# Mutating a helical minibinder against a cyclic nucleotide-binding domain protein

The site posed a problem of mixed chemistry: a binder had to cover a stretch of nonpolar helical surface while accommodating the amides, hydroxyls and charges around it. The target was a cyclic nucleotide-binding domain-containing protein from the Microgenomates group, and the binder was a 94-residue minibinder.

Target sequence: MNRDKVQEFEAFYKQFTTRSYKKGEMLIRADDDPQGIFCLKKGYVRQYTISKTGFELTLHILRPLSYFPMVWAVNGTPNVYYFEALTPVEVGRAPKDQVVNFIKDKPTVIFELLSELIEDYAESLTRIANI

Starting binder: SREEARRRFEERKEEYEELSEEFERLLREVISDESLSEELRIVARRLLELESFLESLAELVEAGDSEELYELVIVAYDERFEAFEKLREAVRRQ

Folding the sequences together gives this model.
């Protein structure tokens, strides 16, 4: 089931050039408009924010296959997170409007987005428990 | 069955909407309260973003009318409720 859903969104990204980032490179900077919606094909990406005092708080470690930043894509709200390569990474990057248009009537893609949302809640719960 | 899952989804959505104002109020209060730990405030800010995201996805699930999607969004609603309860507890501990 999950492999079929992953393959449909993955197939959509085949039309876009694969891009590479080295460990430590920033894919998206906080407060910048993202250049599109990334599909993480290889490697790991850290999503984090920086406090007023310079403290970094990691929200999520993204692994293949992940799609980000989907909240920005769907809600249209400004991105406030950094997305940094923790390893060498390979990604596809698609325009926001094309991604949003693609997912509207695709139950398999909606399933993947809900699964990621549930993981976001689970990570938030873990952080709250450790505070 | 799809019809059972749809009814359960509709019940959870109604419960979600009834709690939405209270949850968002709590989140905004936590975000703005400088006496709370910065980690807690950052989590609250993330949860506030997820409110809009979940609402958008739920609309797509409703339009699609799929048993599998109904079941999954019900899980998301349940996780959201738990996050709300845990946040309240954490605020009381601060």
């Amino acid at each position: 089931m999950n492999r079929d859903k992953v393959q449909e969104f993955e197939a959509f990204y085949k039309q876009f050039t694969t891009r590479s980032y080295k460990k430590g490179e920033m894919l998206i900077r906080a407060d910048d408009d993202p250049q599109g919606i990334f599909c993480l094909k290889k490697g790991y990406v850290r999503q984090y924010t920086i406090s007023k005092t310079g403290f970094e708080l990691t929200l999520h470690i993204l692994r293949p296959l992940s799609y980000f930043p989907m909240v920005w894509a769907v809600n249209g709200t400004p991105n406030v997170y950094y997305f940094e390569a923790l390893t060498p990474v390979e990604v596809g990057r698609a325009p926001k409007d094309q991604v949003v248009n693609f997912i509207k009537d695709k139950p398999t893609v909606i399933f993947e987005l809900l699964s990621e949302l549930i993981e976001d809640y689970a990570e938030s719960l873990t952080r709250i428990a450790n505070i | 069955s799809r019809e059972e899952a749809r009814r359960r989804f509709e019940e959870r959505k109604e419960e979600y909407e009834e709690l939405s104002e209270e949850f968002e109020r709590l989140l905004r209060e936590v975000i703005s309260d400088e006496s709370l730990s910065e980690e807690l405030r950052i989590v609250a800010r993330r949860l506030l973003e997820l409110e809009s995201f979940l609402e958008s996805l739920a609309e797509l699930v409703e339009a699609g009318d799929s048993e599998e999607l109904y079941e999954l969004v019900i899980v998301a609603y349940d996780e959201r409720f738990e996050a709300f309860e845990k946040l309240r507890e954490a605020v009381r501990r601060q």

All structures and outcomes here were computed, and none was confirmed by experiment. Each mutant was made from, and compared with, the baseline, meaning the best design up to that point.

## 1. p.Glu49Phe

Under p.Glu49Phe, predicted binding to the target was worse. In binder helix 2, Glu49 had hydrogen-bonded to target Tyr81 and, through the backbone, to target Asn75. Phenylalanine lay against target Val71 and Tyr81 but made neither bond, suggesting that nonpolar contact was a poor exchange here. The starting design remained the baseline.

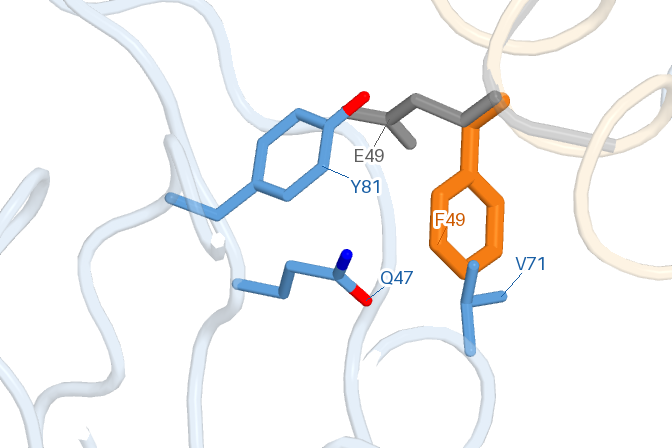
Binder p.Glu49Phe, with the old binder laid onto the new pose, shows the old side chain in gray, the new in orange, and target Gln47, Val71 and Tyr81 in blue. The close-ups each come from a single predicted structure, whose polar contacts are dashed; some don't hold up in repeat predictions, and the text doesn't count them.

## 2. p.Leu72Ile

Against the baseline, p.Leu72Ile was predicted to bind more strongly. This helix 3 position kept its contacts with target Phe111, Leu114 and Ile118 and added Ser115. Isoleucine branches closer to the backbone than leucine, which may have fitted the same nonpolar bulk more snugly against the target helix. The mutation was carried forward.

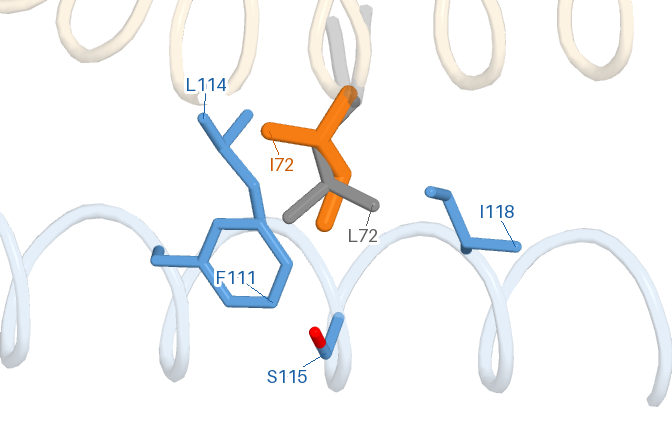
Binder p.Leu72Ile with target Phe111, Leu114, Ser115 and Ile118.

## 3. p.Leu50Lys

The p.Leu50Lys variant was modelled as engaging the target far less strongly than the baseline did. Leu50, in helix 2, had rested against target Leu117, Asp120 and Tyr121. Lysine kept those neighbours and formed a salt bridge with Asp120, but this probably could not repay the cost of stripping water from a charge in largely nonpolar surroundings. Leucine stayed.

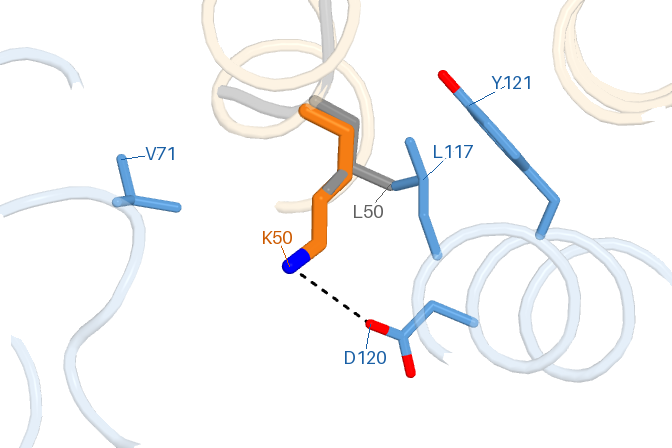
Binder p.Leu50Lys among target Val71, Leu117, Asp120 and Tyr121.

## 4. p.Glu38Asp + p.Leu60Phe + p.Lys86Phe

Under p.Glu38Asp + p.Leu60Phe + p.Lys86Phe, computed affinity held about steady. Asp38 exchanged a hydrogen bond to the backbone of target Lys52 for bonds to target Ser51 and Thr53. Phe60 additionally reached target Val74, and Phe86 target Ile128 and Ala129. The wider contact brought no net benefit, though opposing effects could have cancelled. None was kept.

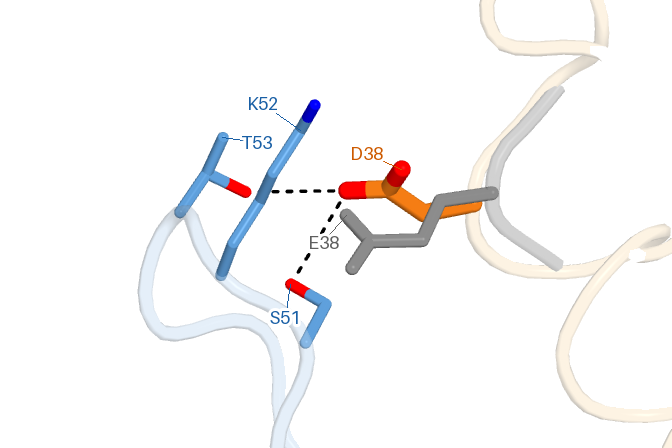
Binder p.Glu38Asp beside target Ser51, Lys52 and Thr53.

## 5. p.Glu39Pro

Carrying p.Glu39Pro, the binder was expected to bind worse than the baseline. Both residues touched target Ile131 from the start of helix 2, so direct contacts did not explain the drop. Proline's rigid ring may have shifted the local backbone, as binder Glu38 stopped leaning on target Lys52. The mutation was dropped.

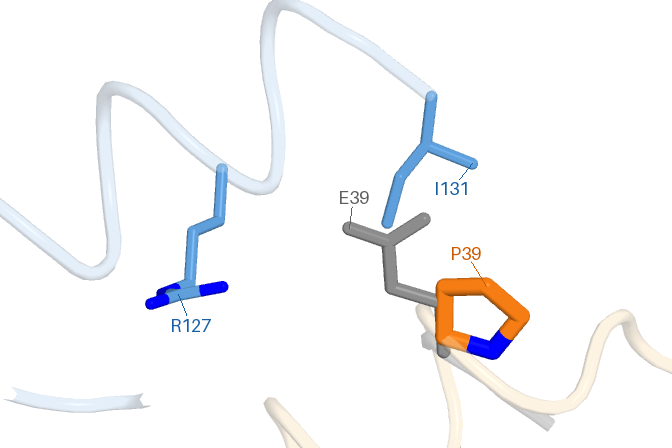
Binder p.Glu39Pro near target Arg127 and Ile131.

## 6. p.Leu57Ala

Under p.Leu57Ala, modelled binding was far worse. Binder Leu57, in helix 2, had nestled against target Leu113 and Leu114, whereas alanine only grazed Leu114. The short side chain probably left a gap in the hydrophobic interface, and binder Ser56 also lost its hydrogen bond to target Asn75. Leucine was retained.

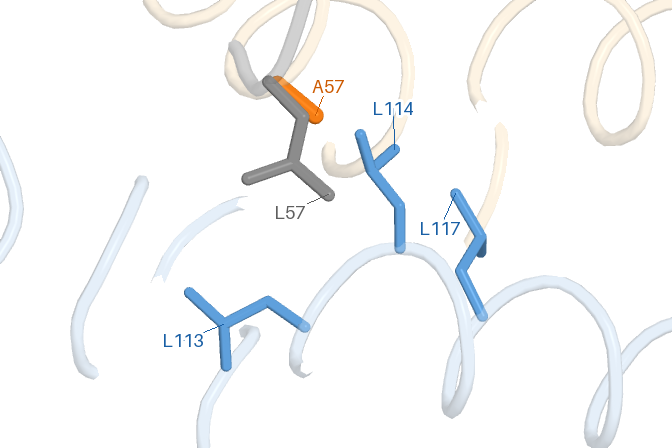
Binder p.Leu57Ala facing target Leu113, Leu114 and Leu117.

## 7. p.Val75Ala

Set against the baseline, p.Val75Ala was roughly equivalent in predicted binding. Shortening this helix 3 side chain all but removed its contact with target Ile118. That contact appeared dispensable, perhaps because binder Ile72 and Ala76 also covered Ile118. The baseline was unchanged.

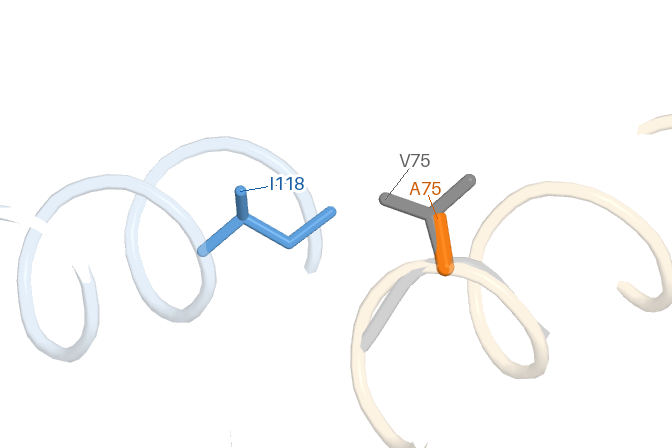
Binder p.Val75Ala next to target Ile118.

## 8. p.Arg80Leu

The p.Arg80Leu variant was computed to engage the target about as strongly as the baseline did. Leucine met target Tyr121 from helix 3 as arginine had, suggesting that this contact needed no charge. Elsewhere, hydrogen bonds appeared to target Asn75 and the Ile128 backbone, while binder Ala83 parted from target Leu125. The mutant was not adopted.

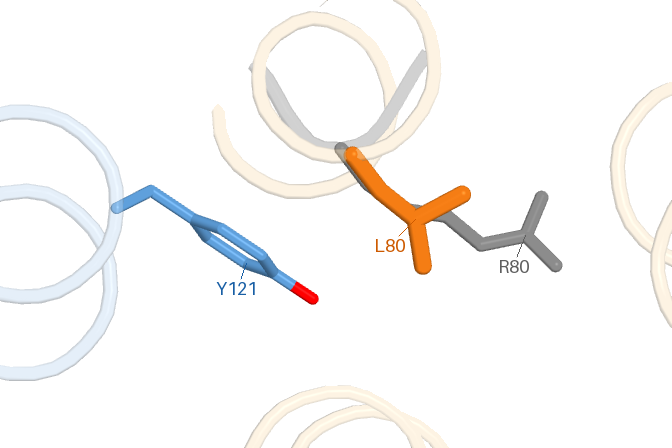
Binder p.Arg80Leu against target Tyr121.

## 9. p.Glu38Ala

Under p.Glu38Ala, predicted affinity stayed about level. At the start of helix 2, Glu38 had touched target Ser51 and Lys52 and hydrogen-bonded to the latter's backbone. Alanine instead met target Phe55, as did binder Glu39 and Ile42, and binder Arg41 no longer sat near the like charge of target Lys52. These changes may have offset the lost bond. The baseline stood.

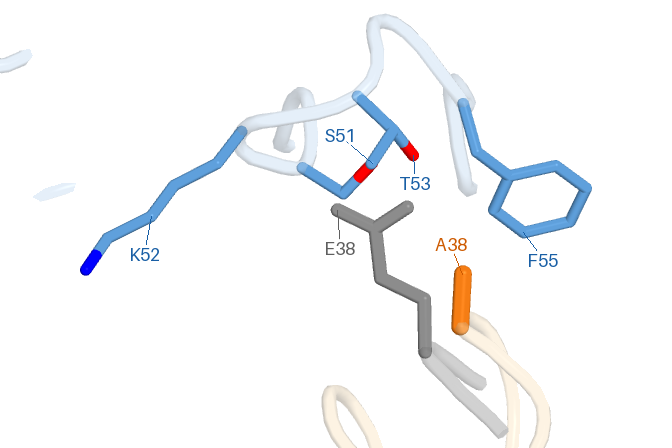
Binder p.Glu38Ala with target Ser51, Lys52, Thr53 and Phe55.

## 10. p.Glu38Gln

Carrying p.Glu38Gln, the binder was predicted to bind much like the baseline. Glutamine only brushed target Ser51 and lacked the backbone bond, while binder Glu39 gained a salt bridge to target Arg127. As with alanine, the acid at position 38 seemed replaceable. The mutation was not kept.

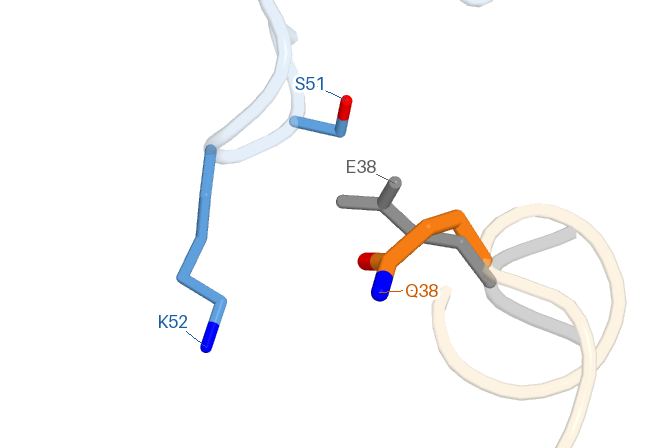
Binder p.Glu38Gln near target Ser51 and Lys52.

## 11. p.Glu34Arg + p.Leu47Ile + p.Leu57Gly

Under p.Glu34Arg + p.Leu47Ile + p.Leu57Gly, computed binding was far worse. In the binder's loop, Arg34 replaced a salt bridge to target Lys52 with a pairing of like charges. Position 47 moved from target Tyr121 to Ser124, and Gly57 lost target Leu113 and scarcely reached Leu114. The earlier alanine mutant made position 57 a likely contributor, but the effects were not separated. All were discarded.

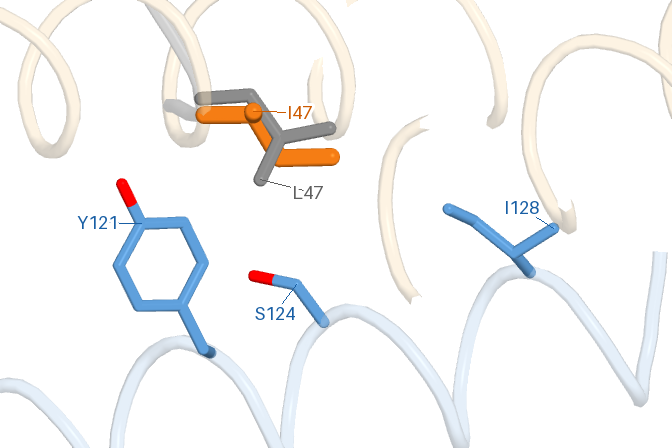
Binder p.Leu47Ile with target Tyr121, Ser124 and Ile128.

## 12. p.Val43Pro

Relative to the baseline, p.Val43Pro was weaker in predicted binding. Proline preserved valine's contacts with target Arg127 and Ile128, but binder Ile42 lost touch with target Thr49. Lacking the amide hydrogen that a helix uses for its own bonding, proline may have distorted helix 2. Valine stayed.

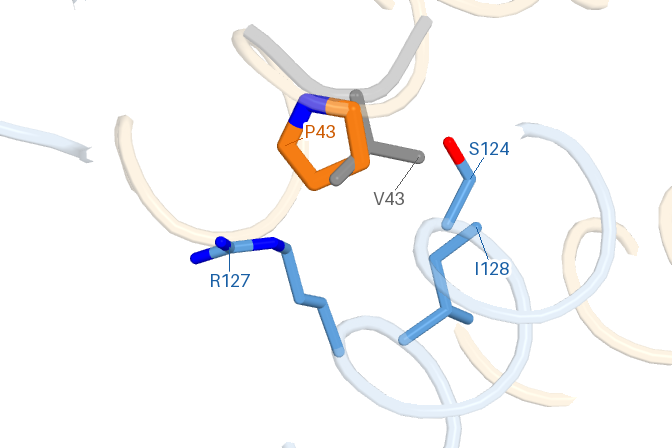
Binder p.Val43Pro beside target Ser124, Arg127 and Ile128.

## 13. p.Val61Tyr

The p.Val61Tyr variant was predicted to engage the target less strongly than the baseline did. Val61, in helix 2, had only skimmed target Ile110 and Leu114, and tyrosine found no consistent partner on the target. So small a change in contact did not readily explain the loss. The mutant was set aside.

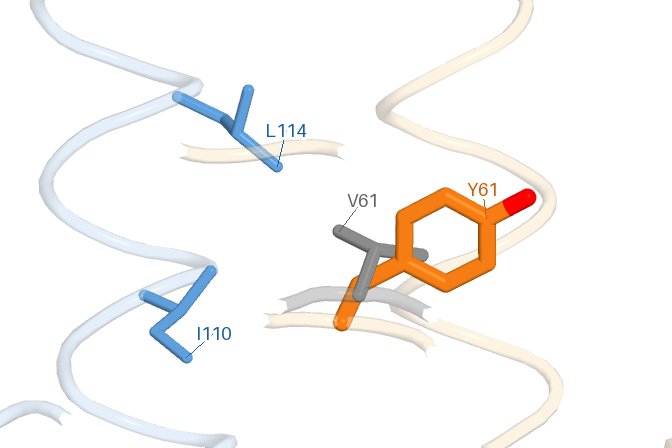
Binder p.Val61Tyr with target Ile110 and Leu114.

## 14. p.Ser52Lys

Under p.Ser52Lys, modelled affinity went up. Serine had rested against target Asn75 from helix 2; lysine did so too and hydrogen-bonded to its backbone, although binder Ser56 lost its own bond to Asn75. The longer, flexible side chain plausibly brought a donor within reach of the carbonyl. It joined Ile72 in the baseline.

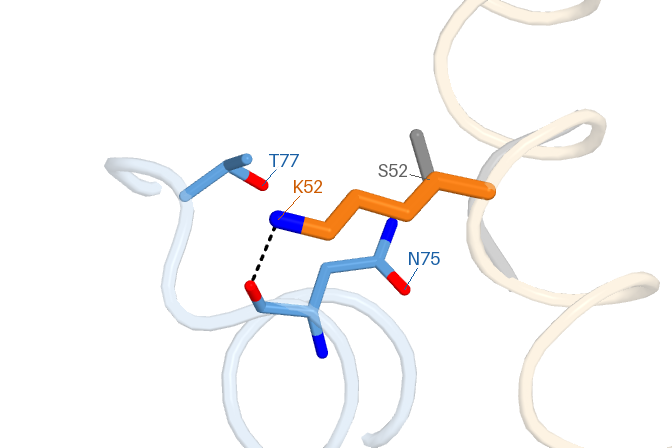
Binder p.Ser52Lys near target Asn75 and Thr77.

## 15. p.Glu49Phe

Carrying p.Glu49Phe in this new background, the binder was expected to bind far worse than the baseline. Phenylalanine again touched target Tyr81 but gave up the hydrogen bonds to it and to Asn75. This time binder Lys52 and Phe53 also lost their hold on target Asn75, which may explain the larger penalty. Glutamate was retained.

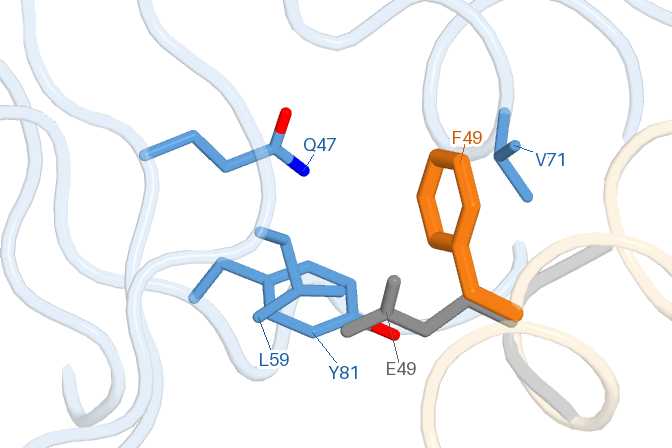
Binder p.Glu49Phe, with the old binder laid onto the new pose, beside target Gln47, Leu59, Val71 and Tyr81.

## 16. p.Lys86Ala

Under p.Lys86Ala, predicted binding was essentially unaffected. This helix 3 position switched from target Leu125 to Ile128, and binder Glu82 and Ala83 also left Leu125. Either that patch contributed little or gains elsewhere, including a salt bridge from binder Glu39 to target Arg127, compensated. Lysine stayed.

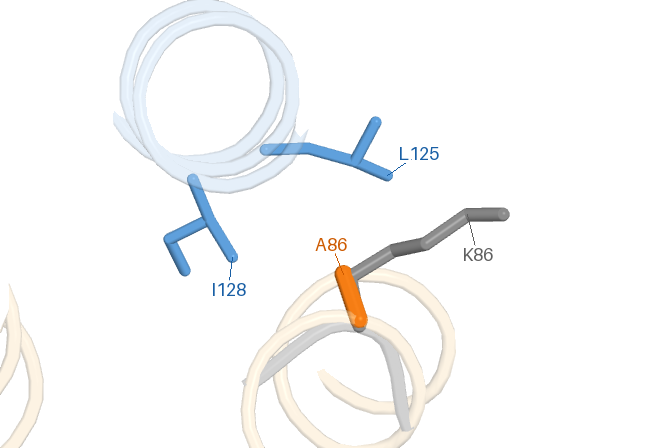
Binder p.Lys86Ala with target Leu125 and Ile128.

## 17. p.Glu38Pro + p.Ser56Asn + p.Arg80Leu

Compared with the baseline, p.Glu38Pro + p.Ser56Asn + p.Arg80Leu was stronger in computed binding. Pro38 left target Ser51 and Lys52 for Phe55, and Leu80 kept the contact with target Tyr121. Where Ser56 had hardly reached target Val74 and Asn75, the longer Asn56 hydrogen-bonded to the Val74 backbone and to Asn75. Binder Lys52 lost its bond to Asn75, while binder Glu39 paired with target Arg127 and binder Arg46 with target His60.

An amide can both donate and accept hydrogen bonds, and proline is often tolerated at the start of a helix, so either could have helped. Leu80 alone had been neutral earlier, but no single mutation could be credited. All three were carried forward.

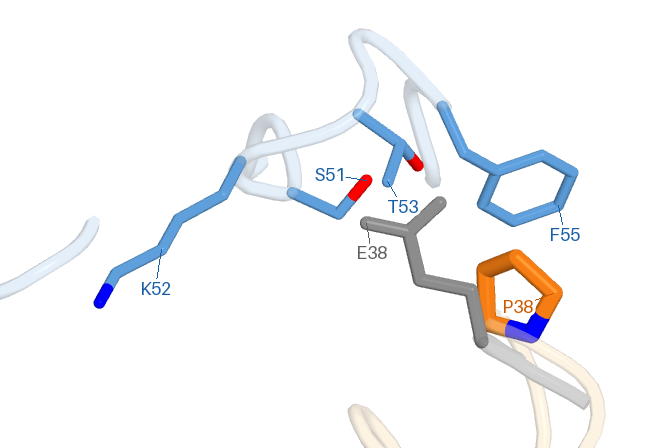
Binder p.Glu38Pro with target Ser51, Lys52, Thr53 and Phe55.

## 18. p.Glu39Phe + p.Leu40Val + p.Glu79Pro

The p.Glu39Phe + p.Leu40Val + p.Glu79Pro variant was modelled as engaging the target far less strongly than the baseline did. Phe39 lost the salt bridge to target Arg127 and the contacts with target Phe55 and Leu57, while Val40 still touched target Ile131. Position 79 shifted from target Tyr121 to Ile118, and its proline may have bent helix 3. The causes could not be separated, and none of the mutations was kept.

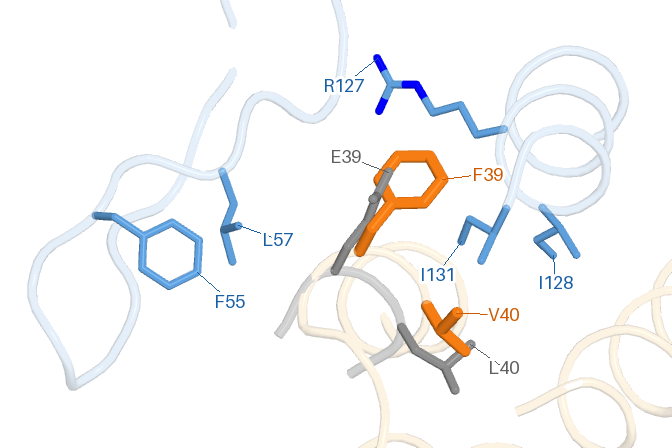
Binder p.Glu39Phe + p.Leu40Val with target Phe55, Leu57, Arg127, Ile128 and Ile131.

## The resulting design and what the predictions favored

The best design was mutant 17, carrying p.Glu38Pro + p.Ser52Lys + p.Ser56Asn + p.Leu72Ile + p.Arg80Leu. It was predicted to bind far better than the starting binder, with a confidently modelled interface.

Final binder: SREEARRRFEERKEEYEELSEEFERLLREVISDESLSPELRIVARRLLELEKFLENLAELVEAGDSEELYEIVIVAYDELFEAFEKLREAVRRQ

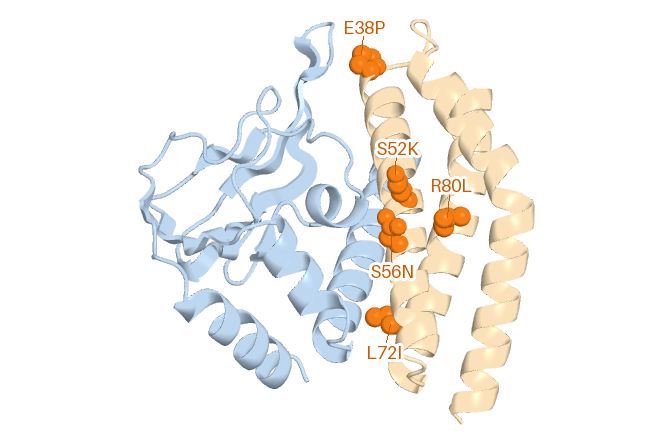
The whole final complex, with the target in pale blue, the binder in pale orange and the side chains that differ from the start as orange spheres.

The predictions favored a well-filled hydrophobic centre. Binder Leu50 lay against target Leu117 and Tyr121, and binder Leu57 against target Leu113 and Leu114, while isoleucine was preferred to leucine at position 72, facing target Phe111 through Ile118. Binder Phe53 also sat in this nonpolar region, though it was never mutated.

Beside that centre, the predictions favored hydrogen-bonding side chains around target Asn75 and Tyr81: glutamate at binder position 49, lysine at 52 and, with less certainty, asparagine at 56. Binder positions 38, 75, 80 and 86 tolerated the replacements tried.

They disfavored a positive charge at binder position 50 even with a salt bridge, a small residue at 57, phenylalanine at 49 and tyrosine at 61. Proline was accommodated at position 38, the very start of helix 2, but lowered predicted binding further in, at 39 and 43.